Interviewer: The target is a 2Fe-2S ferredoxin from Pseudomonadota: MVKITFVQPDGSQQVVDATPGMTVMEAAKANLVPGIEAECGGACACATCHVYVDPEWREKTGEPSEMEEDMLDFAFDVREESRLSCQIKVTEELDGLVVRVPEKQF

The starting minibinder is: GMIYDIMRMIVRLIKQFVDDPEIREDADRFLEKVDKLERRVEERKNSHDEEEAELDRRIMKMLIFQLIRYIRYVIERMAQ

In silico complex, binder last:
């Protein structure tokens, strides 16, 4: 089991257990994390998949693919730390990962 | 296409009836994304790259979901 912390815009936190092999989005959906509702059913094309991940985690999450970067161009309120949570596979190296939920996904 | 015109029409209508600066700024940001995707699709009209065409369809779905959420947000704000 890997523990992931979702930080809401108001600073509140929710720690969830995730199984290696699932995505960060799937872990959020399974635990009803506000703001990551996966309205598109995990197709990785919906507006509710965008999150922020501190650059210090980049070595363990990997860099966004060119496809992810192109899609991020169209996400709302994109920053350098932006990722699509459906593109981050949970691994044991990600234990303790902190993910920030955007204030809005549009 | 017709889908881009429909999206722009909906967003511009919201701007016409809502004075909230944040809602209007979000509308402008969305309109820029619609224009950007339309240009991206048009520039590759003669390309036969199926992987890029699929990506364009994914981006369109993303914008549609963003529009739906934006509309819900505006309606909820107006219902207060």
């Amino acid at each position: 089991m890997v523990k992931i912390t979702f930080v809401q815009p108001d600073g509140s936190q929710q720690v969830v257990d995730a199984t290696p092999g699932m995505t960060v989005m799937e872990a959020a959906k399974a635990n009803l994390v506000p703001g990551i509702e996966a309205e598109c059913g995990g197709a990785c094309a919906c507006a509710t998949c965008h999150v922020y991940v501190d650059p210090e985690w980049r070595e363990k999450t990997g860099e966004p693919s060119e496809m992810e970067e192109d899609m991020l161009d169209f996400a709302f309120d994109v920053r350098e730390e932006s990722r699509l949570s459906c593109q981050i596979k949970v691994t044991e190296e990600l234990d303790g990962l902190v993910v920030r939920v955007p204030e809005k996904q549009f | 296409g017709m889908i881009y015109d429909i999206m722009r029409m909906i967003v511009r209508l919201i701007k016409q009836f809502v004075d909230d600066p944040e809602i209007r700024e979000d509308a402008d940001r969305f309109l820029e994304k619609v224009d950007k995707l339309e240009r991206r699709v048009e520039e590759r009209k003669n390309s036969h790259d199926e992987e890029e065409a699929e990506l364009d369809r994914r981006i369109m779905k993303m914008l549609i979901f963003q529009l739906i959420r934006y509309i819900r947000y505006v309606i909820e704000r107006m219902a207060q």

Designer: All the structures and outcomes here are a model's predictions, plausible but untested by experiment.

Interviewer: The first variant makes K33G and L37M in the binder. Both old residues rest against the target's Phe74, and Lys33 also hydrogen-bonds to its backbone. Is this neutral for predicted binding?

Designer: Yes, neutral. Met37 keeps the contact, while Gly33 gives up the bond and nearly all the packing. New contacts, including binder Phe30 against target Phe76, may compensate. The starting design remains the template, our best so far.

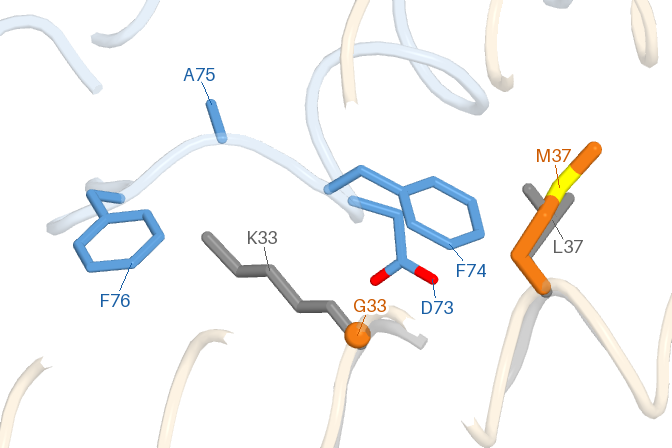
K33G and L37M near target Phe74 and Phe76, with old side chains gray, new ones orange and target residues blue. In every panel, a dashed line is a polar contact in that particular model; the text counts only contacts that most of the models share.

Interviewer: Next come L37Q and L55N. Leu37 touches the target's Phe74, and Leu55 its Met67, Asp70 and Met71. Does the predicted grip weaken or strengthen?

Designer: It weakens greatly. Gln37 still meets Phe74, and Asn55 keeps Met67 and hydrogen-bonds to Asp70, but loses Met71. Small polar amides probably suit this greasy surface poorly.

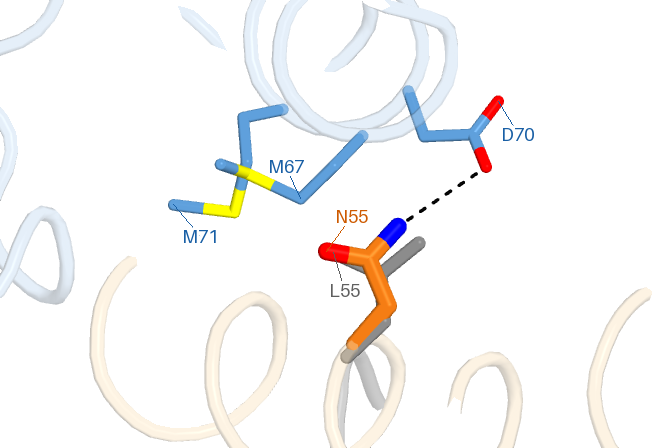
L55N beside target Met67, Asp70 and Met71.

Interviewer: E22W and K33V replace a salt bridge to the target's Lys104 and the lysine on its Phe74. How does the modelled bound state respond?

Designer: It is severely destabilised. The model cannot place this binder with any confidence, so there are no reliable contacts to explain why.

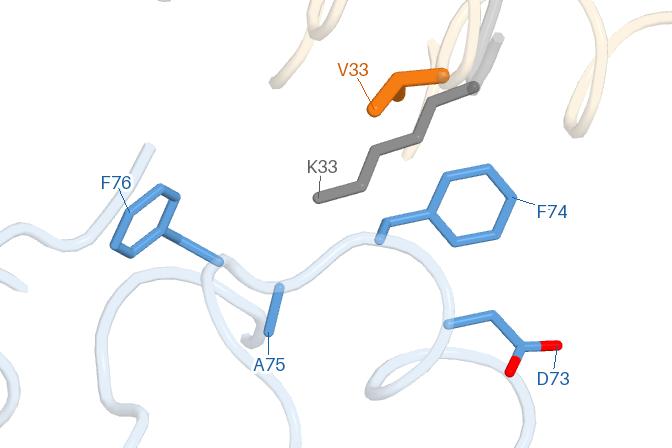
K33V near target Asp73, Phe74 and Phe76.

Interviewer: Consider R58M with R69L. Arg58 only grazes the target's Ala45, Met67 and Met71, while Arg69 lies against its Thr48 and Gln105. Would swapping the template for this variant improve predicted binding?

Designer: Yes, an improvement, and it becomes the template. Met58 settles against the residues arginine only grazed, and Leu69 touches target Thr48 and Phe106. Hydrophobic side chains probably fit these largely nonpolar patches better than charged ones, though I cannot divide the credit.

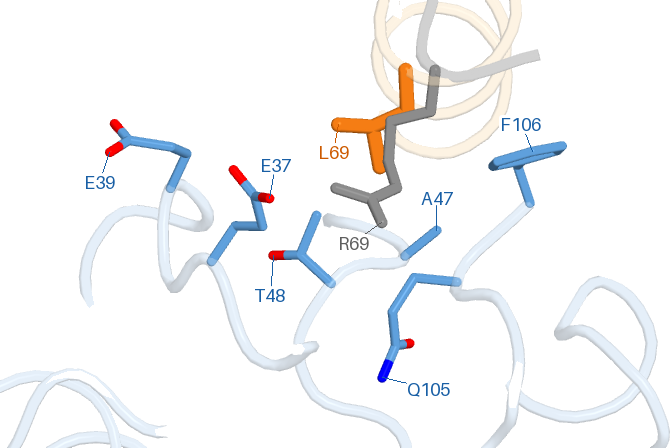
R69L near target Thr48, Gln105 and Phe106.

Interviewer: M58T and Y73L change that methionine and a tyrosine touching the target's Phe106. Is the effect on predicted affinity enhancing, neutral or detrimental?

Designer: Detrimental. Leu73 still reaches Phe106, but Thr58 keeps only target Met71, and binder Phe65 loses target Cys46. Threonine may be too short to cover the patch.

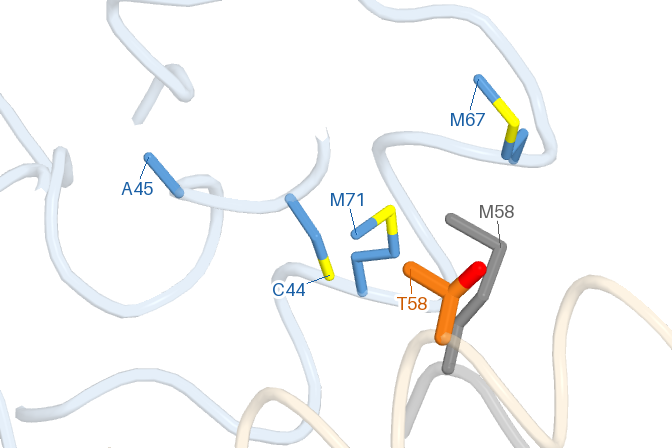
M58T near target Ala45, Met67 and Met71.

Interviewer: Now take E22Q and L55K. Glu22 pairs with the target's Lys104 but sits near its like-charged Glu103, and Leu55 touches its Asp70 and Met71. Which way does predicted binding move?

Designer: It stays put, as does the template. Gln22 sheds both attraction and repulsion. Lys55 forms salt bridges with target Glu66 and Asp70 and leans on Met67, so its long stem and charged tip plausibly make up for leucine.

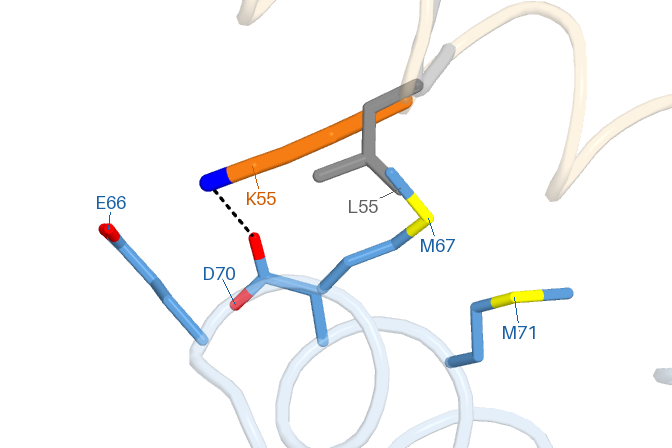
L55K among target Glu66, Met67, Asp70 and Met71.

Interviewer: K33M and L63I alter two neighbours of the target's Phe74, including the lysine bonded to its backbone. Is that a neutral change in the model?

Designer: Yes, so neither edit is kept. Ile63 still touches Phe74, and Met33 lies against both it and target Phe76. Extra packing may offset the missing hydrogen bond.

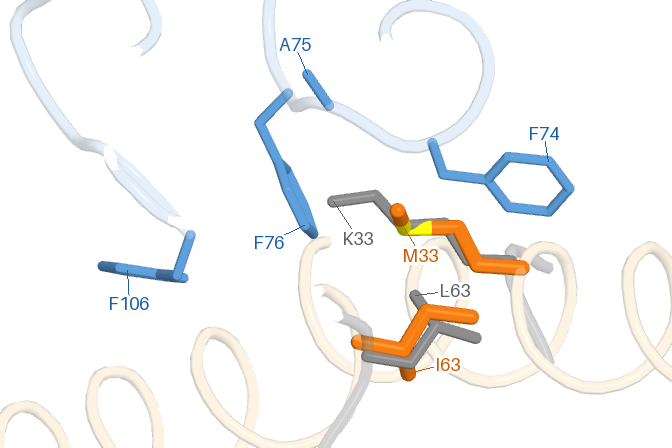
K33M and L63I near target Phe74 and Phe76.

Interviewer: What about K33H with Q66R? Both old residues hydrogen-bond to the target's Phe74 backbone, and Gln66 also touches its Ala47 and Phe106. Is the computed grip stronger or weaker?

Designer: Weaker, although both replacements preserve those contacts. Binder Met58 loses target Met67, and binder Met62 loses target Ala75. Arginine's bulk or charge may disturb the fit, but the contacts give no clear answer.

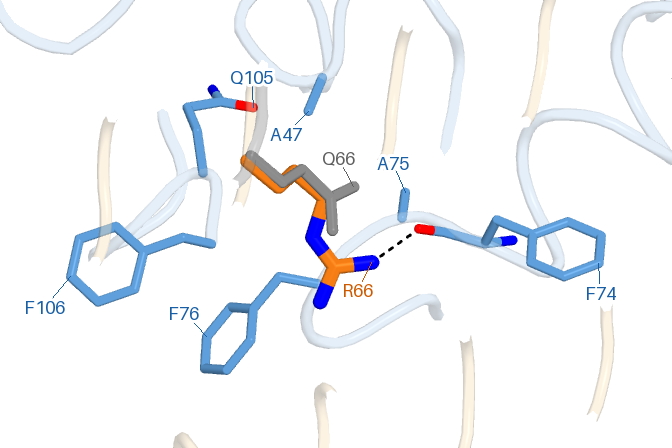
Q66R near target Ala47, Phe74 and Phe106.

Interviewer: Then there are L37M and M62S. Leu37 touches the target's Phe74. Met62 contacts its Ala47, Met71, Phe74 and Ala75, and bonds backbone to backbone with its Ala45. What happens to the predicted bound state?

Designer: It is stabilised, and this becomes the template. Met37 stays on Phe74, while Ser62 trades methionine's contacts for a hydrogen bond to the target's Ala47 backbone. Binder Arg40 gains Phe74, and binder Met58 shifts to target Cys44. A small polar side chain may let the helix settle better against this loop.

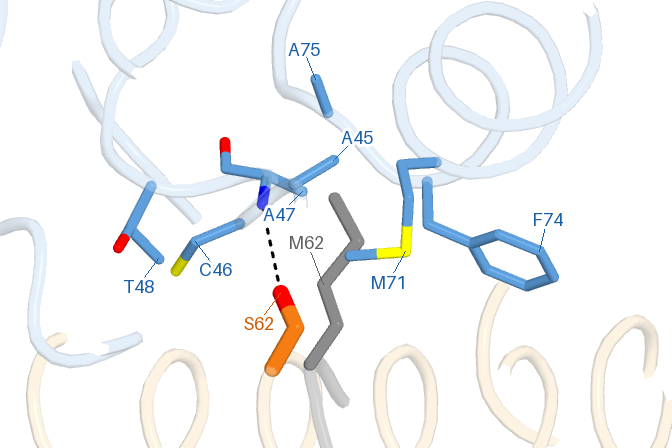
M62S near target Ala45, Ala47, Met71 and Phe74.

Interviewer: K33F and Y70F replace the lysine bonded to the target's Phe74 and a tyrosine against its Phe106. Would this variant be a predicted improvement on the template?

Designer: No, a large setback. Both rings keep the packing, but the lysine's bond goes. So do the hydrogen bond from binder Arg29 to the Phe106 backbone and the salt bridge from binder Lys36 to target Asp73. Losing these polar links may be the cost.

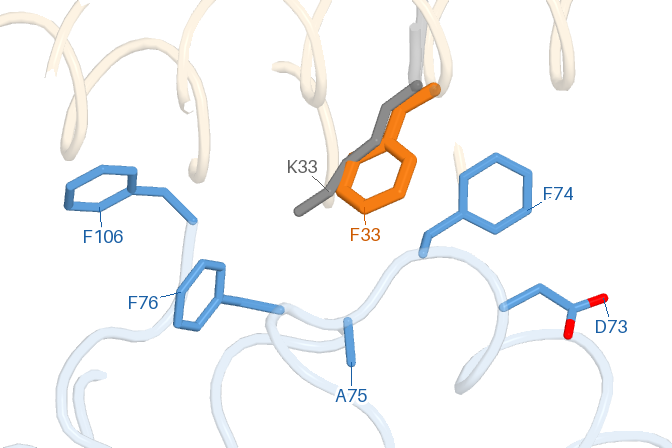
K33F near target Asp73, Phe74 and Phe106.

Interviewer: In M58V with Y70D, the outgoing methionine touches the target's Cys44 and the tyrosine its Phe106. How do you classify the effect on computed affinity?

Designer: Detrimental. Val58 touches target Met71 instead. The binder's Asp70 still meets Phe106, but Arg29 again loses its bond there. Short side chains probably cover these surfaces less well.

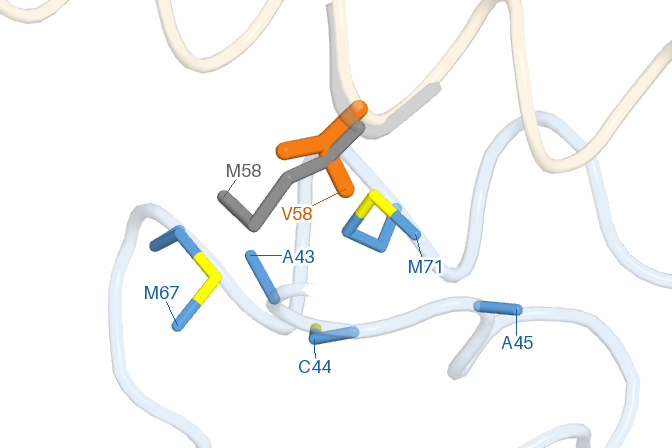
M58V near target Cys44 and Met71.

Interviewer: K33F now comes with M37L, which restores the original leucine. Lys33 and Met37 both contact the target's Phe74. In which direction does this push predicted binding?

Designer: Nowhere, and the template stands. Both replacements touch Phe74, though binder Lys36 loses its salt bridge. Phe33 can evidently be tolerated, which casts suspicion on Y70F in the earlier pair. It also hints that Ser62 matters more than Met37.

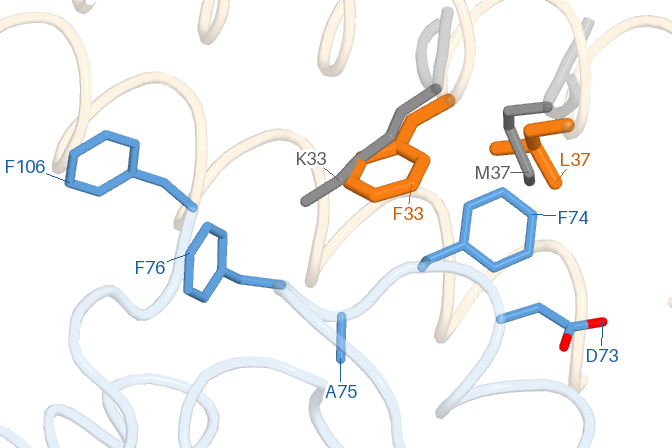
K33F and M37L around target Phe74.

Interviewer: Take I59E and Q66M. Ile59 touches the target's Met71 and Phe74, while Gln66 bonds to the Phe74 backbone and touches target Phe106. Are these edits predicted to be neutral?

Designer: No, they are detrimental. Glu59 keeps the packing but brings negative charge near the target's Asp70, which loses its salt bridge with binder Arg40. Met66 touches more residues but loses the hydrogen bond. Either could account for the decline.

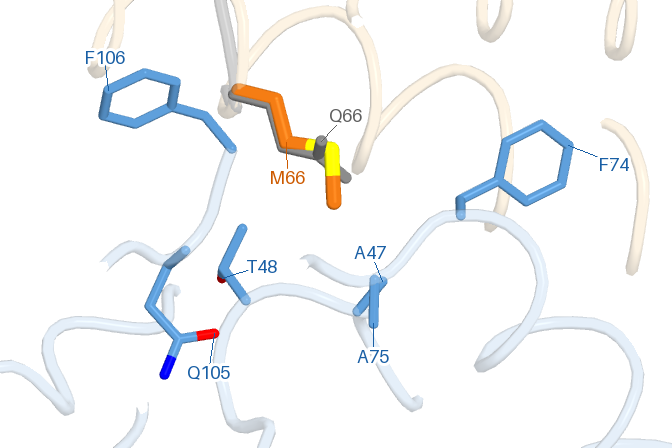
Q66M near target Ala47, Thr48, Phe74 and Phe106.

Interviewer: Next are R40Y and Y70V. Arg40 forms a salt bridge with the target's Asp70 and leans on its Phe74, and Tyr70 touches its Phe106. Does the modelled grip tighten or loosen?

Designer: It loosens sharply. Val70 retains some contact, but Tyr40 hardly reaches the aspartate, and binder Lys36 loses its bridge to target Asp73. This acidic stretch probably wants positive partners, though shrinking Tyr70 may hurt too.

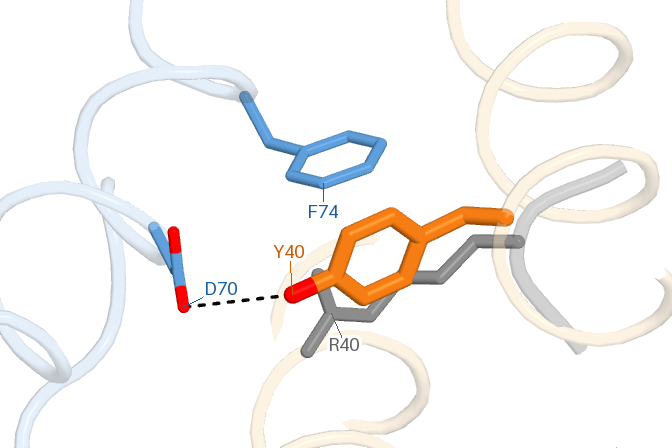
R40Y near target Asp70 and Phe74.

Interviewer: K33F with Q66L changes both residues that hydrogen-bond to the target's Phe74 backbone. What is the predicted impact on the bound state?

Designer: It is strongly destabilised. Phe33 touches target Phe74 and Ala75, and Leu66 touches target Thr48 and Phe106, but both bonds vanish, as does that of binder Arg29. Since Phe33 is tolerated elsewhere, I suspect Leu66 leaves a backbone group without a partner.

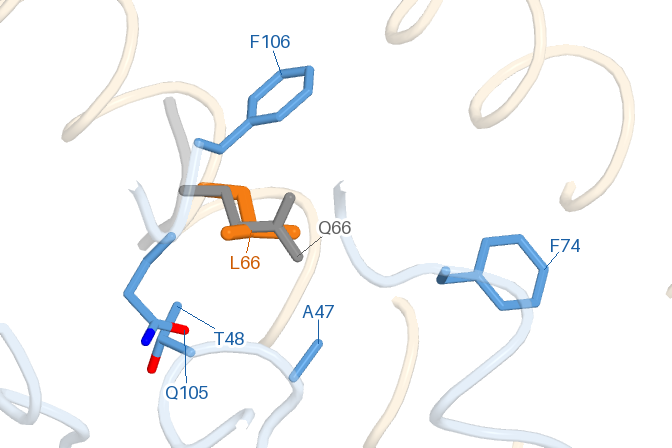
Q66L near target Thr48, Phe74 and Phe106.

Interviewer: M58Y and Q66F replace the methionine on the target's Cys44 and the glutamine on its Phe74 and Phe106. Would swapping them into the template improve computed binding?

Designer: No, it is a major setback. Tyr58 reaches target Ala45, Met67 and Met71, and Phe66 spreads onto target Ala47, Thr48 and Gln105. Yet the backbone hydrogen bond is gone, and binder Leu63 loses Phe74. The rings may crowd the interface.

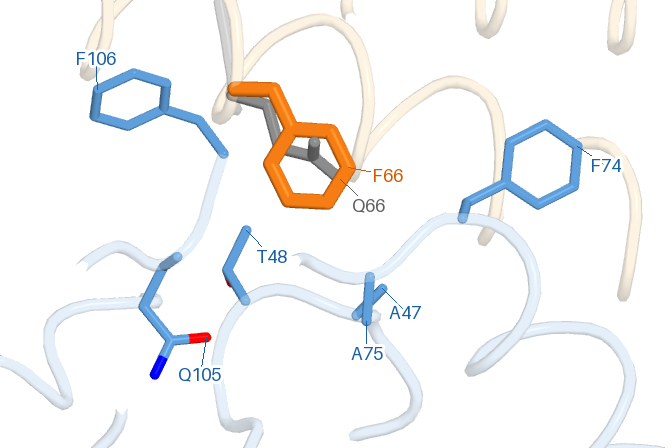
Q66F near target Ala47, Thr48, Phe74 and Phe106.

Interviewer: Consider I59V and L69H. Ile59 rests on the target's Met71 and Phe74, and Leu69 on its Glu37, Thr48 and Gln105. Are they enhancing, neutral or detrimental for predicted affinity?

Designer: Strongly detrimental. Val59 keeps its partners, but His69 loses Gln105, and neighbouring binder Phe65 comes away from Glu37 and Thr48. A polar ring may fit poorly here, and the smaller valine may also contribute.

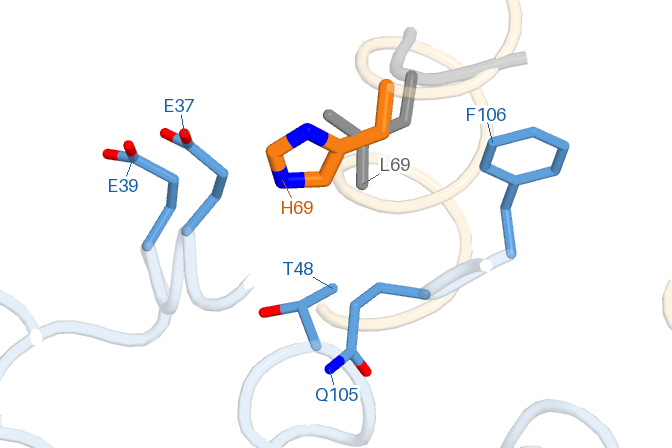
L69H near target Glu37, Thr48 and Gln105.

Interviewer: F65R is also paired with L69H. Phe65 lies against the target's Glu37, Glu39 and Thr48, beside Leu69. Which way does modelled binding go?

Designer: Downward, so the template is unchanged. Arg65 only brushes the target and forms no salt bridge, despite the nearby glutamates. His69 keeps just Glu37. This patch seems to reward hydrophobic packing more than added charge.

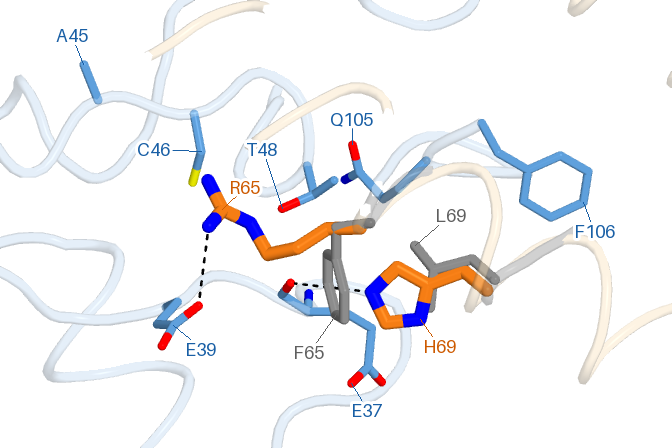
F65R and L69H near target Glu37, Glu39 and Thr48.

Interviewer: Which design comes out best overall?

Designer: The one carrying L37M, R58M, M62S and R69L. It is predicted to bind far better than the start, with a confidently modelled interface.

Its sequence is: GMIYDIMRMIVRLIKQFVDDPEIREDADRFLEKVDKMERRVEERKNSHDEEEAELDRMIMKSLIFQLILYIRYVIERMAQ

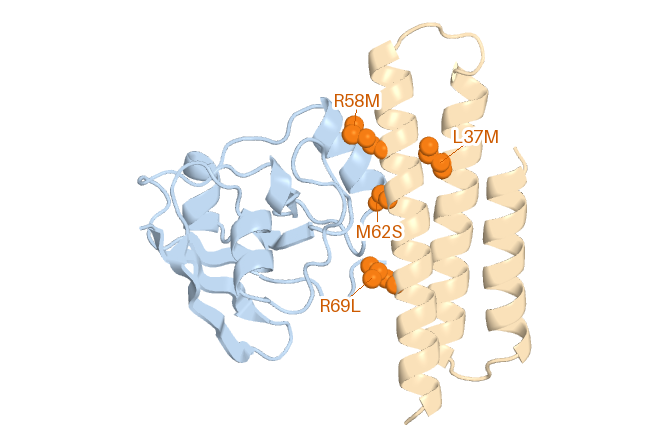
The whole final complex, with the target pale blue, the binder pale orange and side chains that differ from the start as orange spheres.

Interviewer: What does this target want from a binder?

Designer: The predictions favor enclosing its Phe74 and Phe106, though paired edits make each preference an inference. Around Phe74, that means hydrophobic binder residues at 37, 59 and 63, with Gln66 bonding to the backbone. Phe106 is covered by Tyr70 and Tyr73. Along the target's loops, the predictions favor flexible Met58, small hydrogen-bonding Ser62, and nonpolar Phe65 and Leu69.

Around this core, binder Lys36, Arg40 and Arg72 pair with target Asp73, Asp70 and Glu37, while binder Glu22 and Asp26 meet target Lys104. Position 33 accepts several side chains, and 55 appears to take leucine or lysine.

The predictions argue against replacing Gln66 or Tyr70, shortening Met58, putting histidine at 69, or bringing more negative charge near the target's Asp70. They also disfavor trading the hydrogen bond at 66 for extra hydrophobic contact.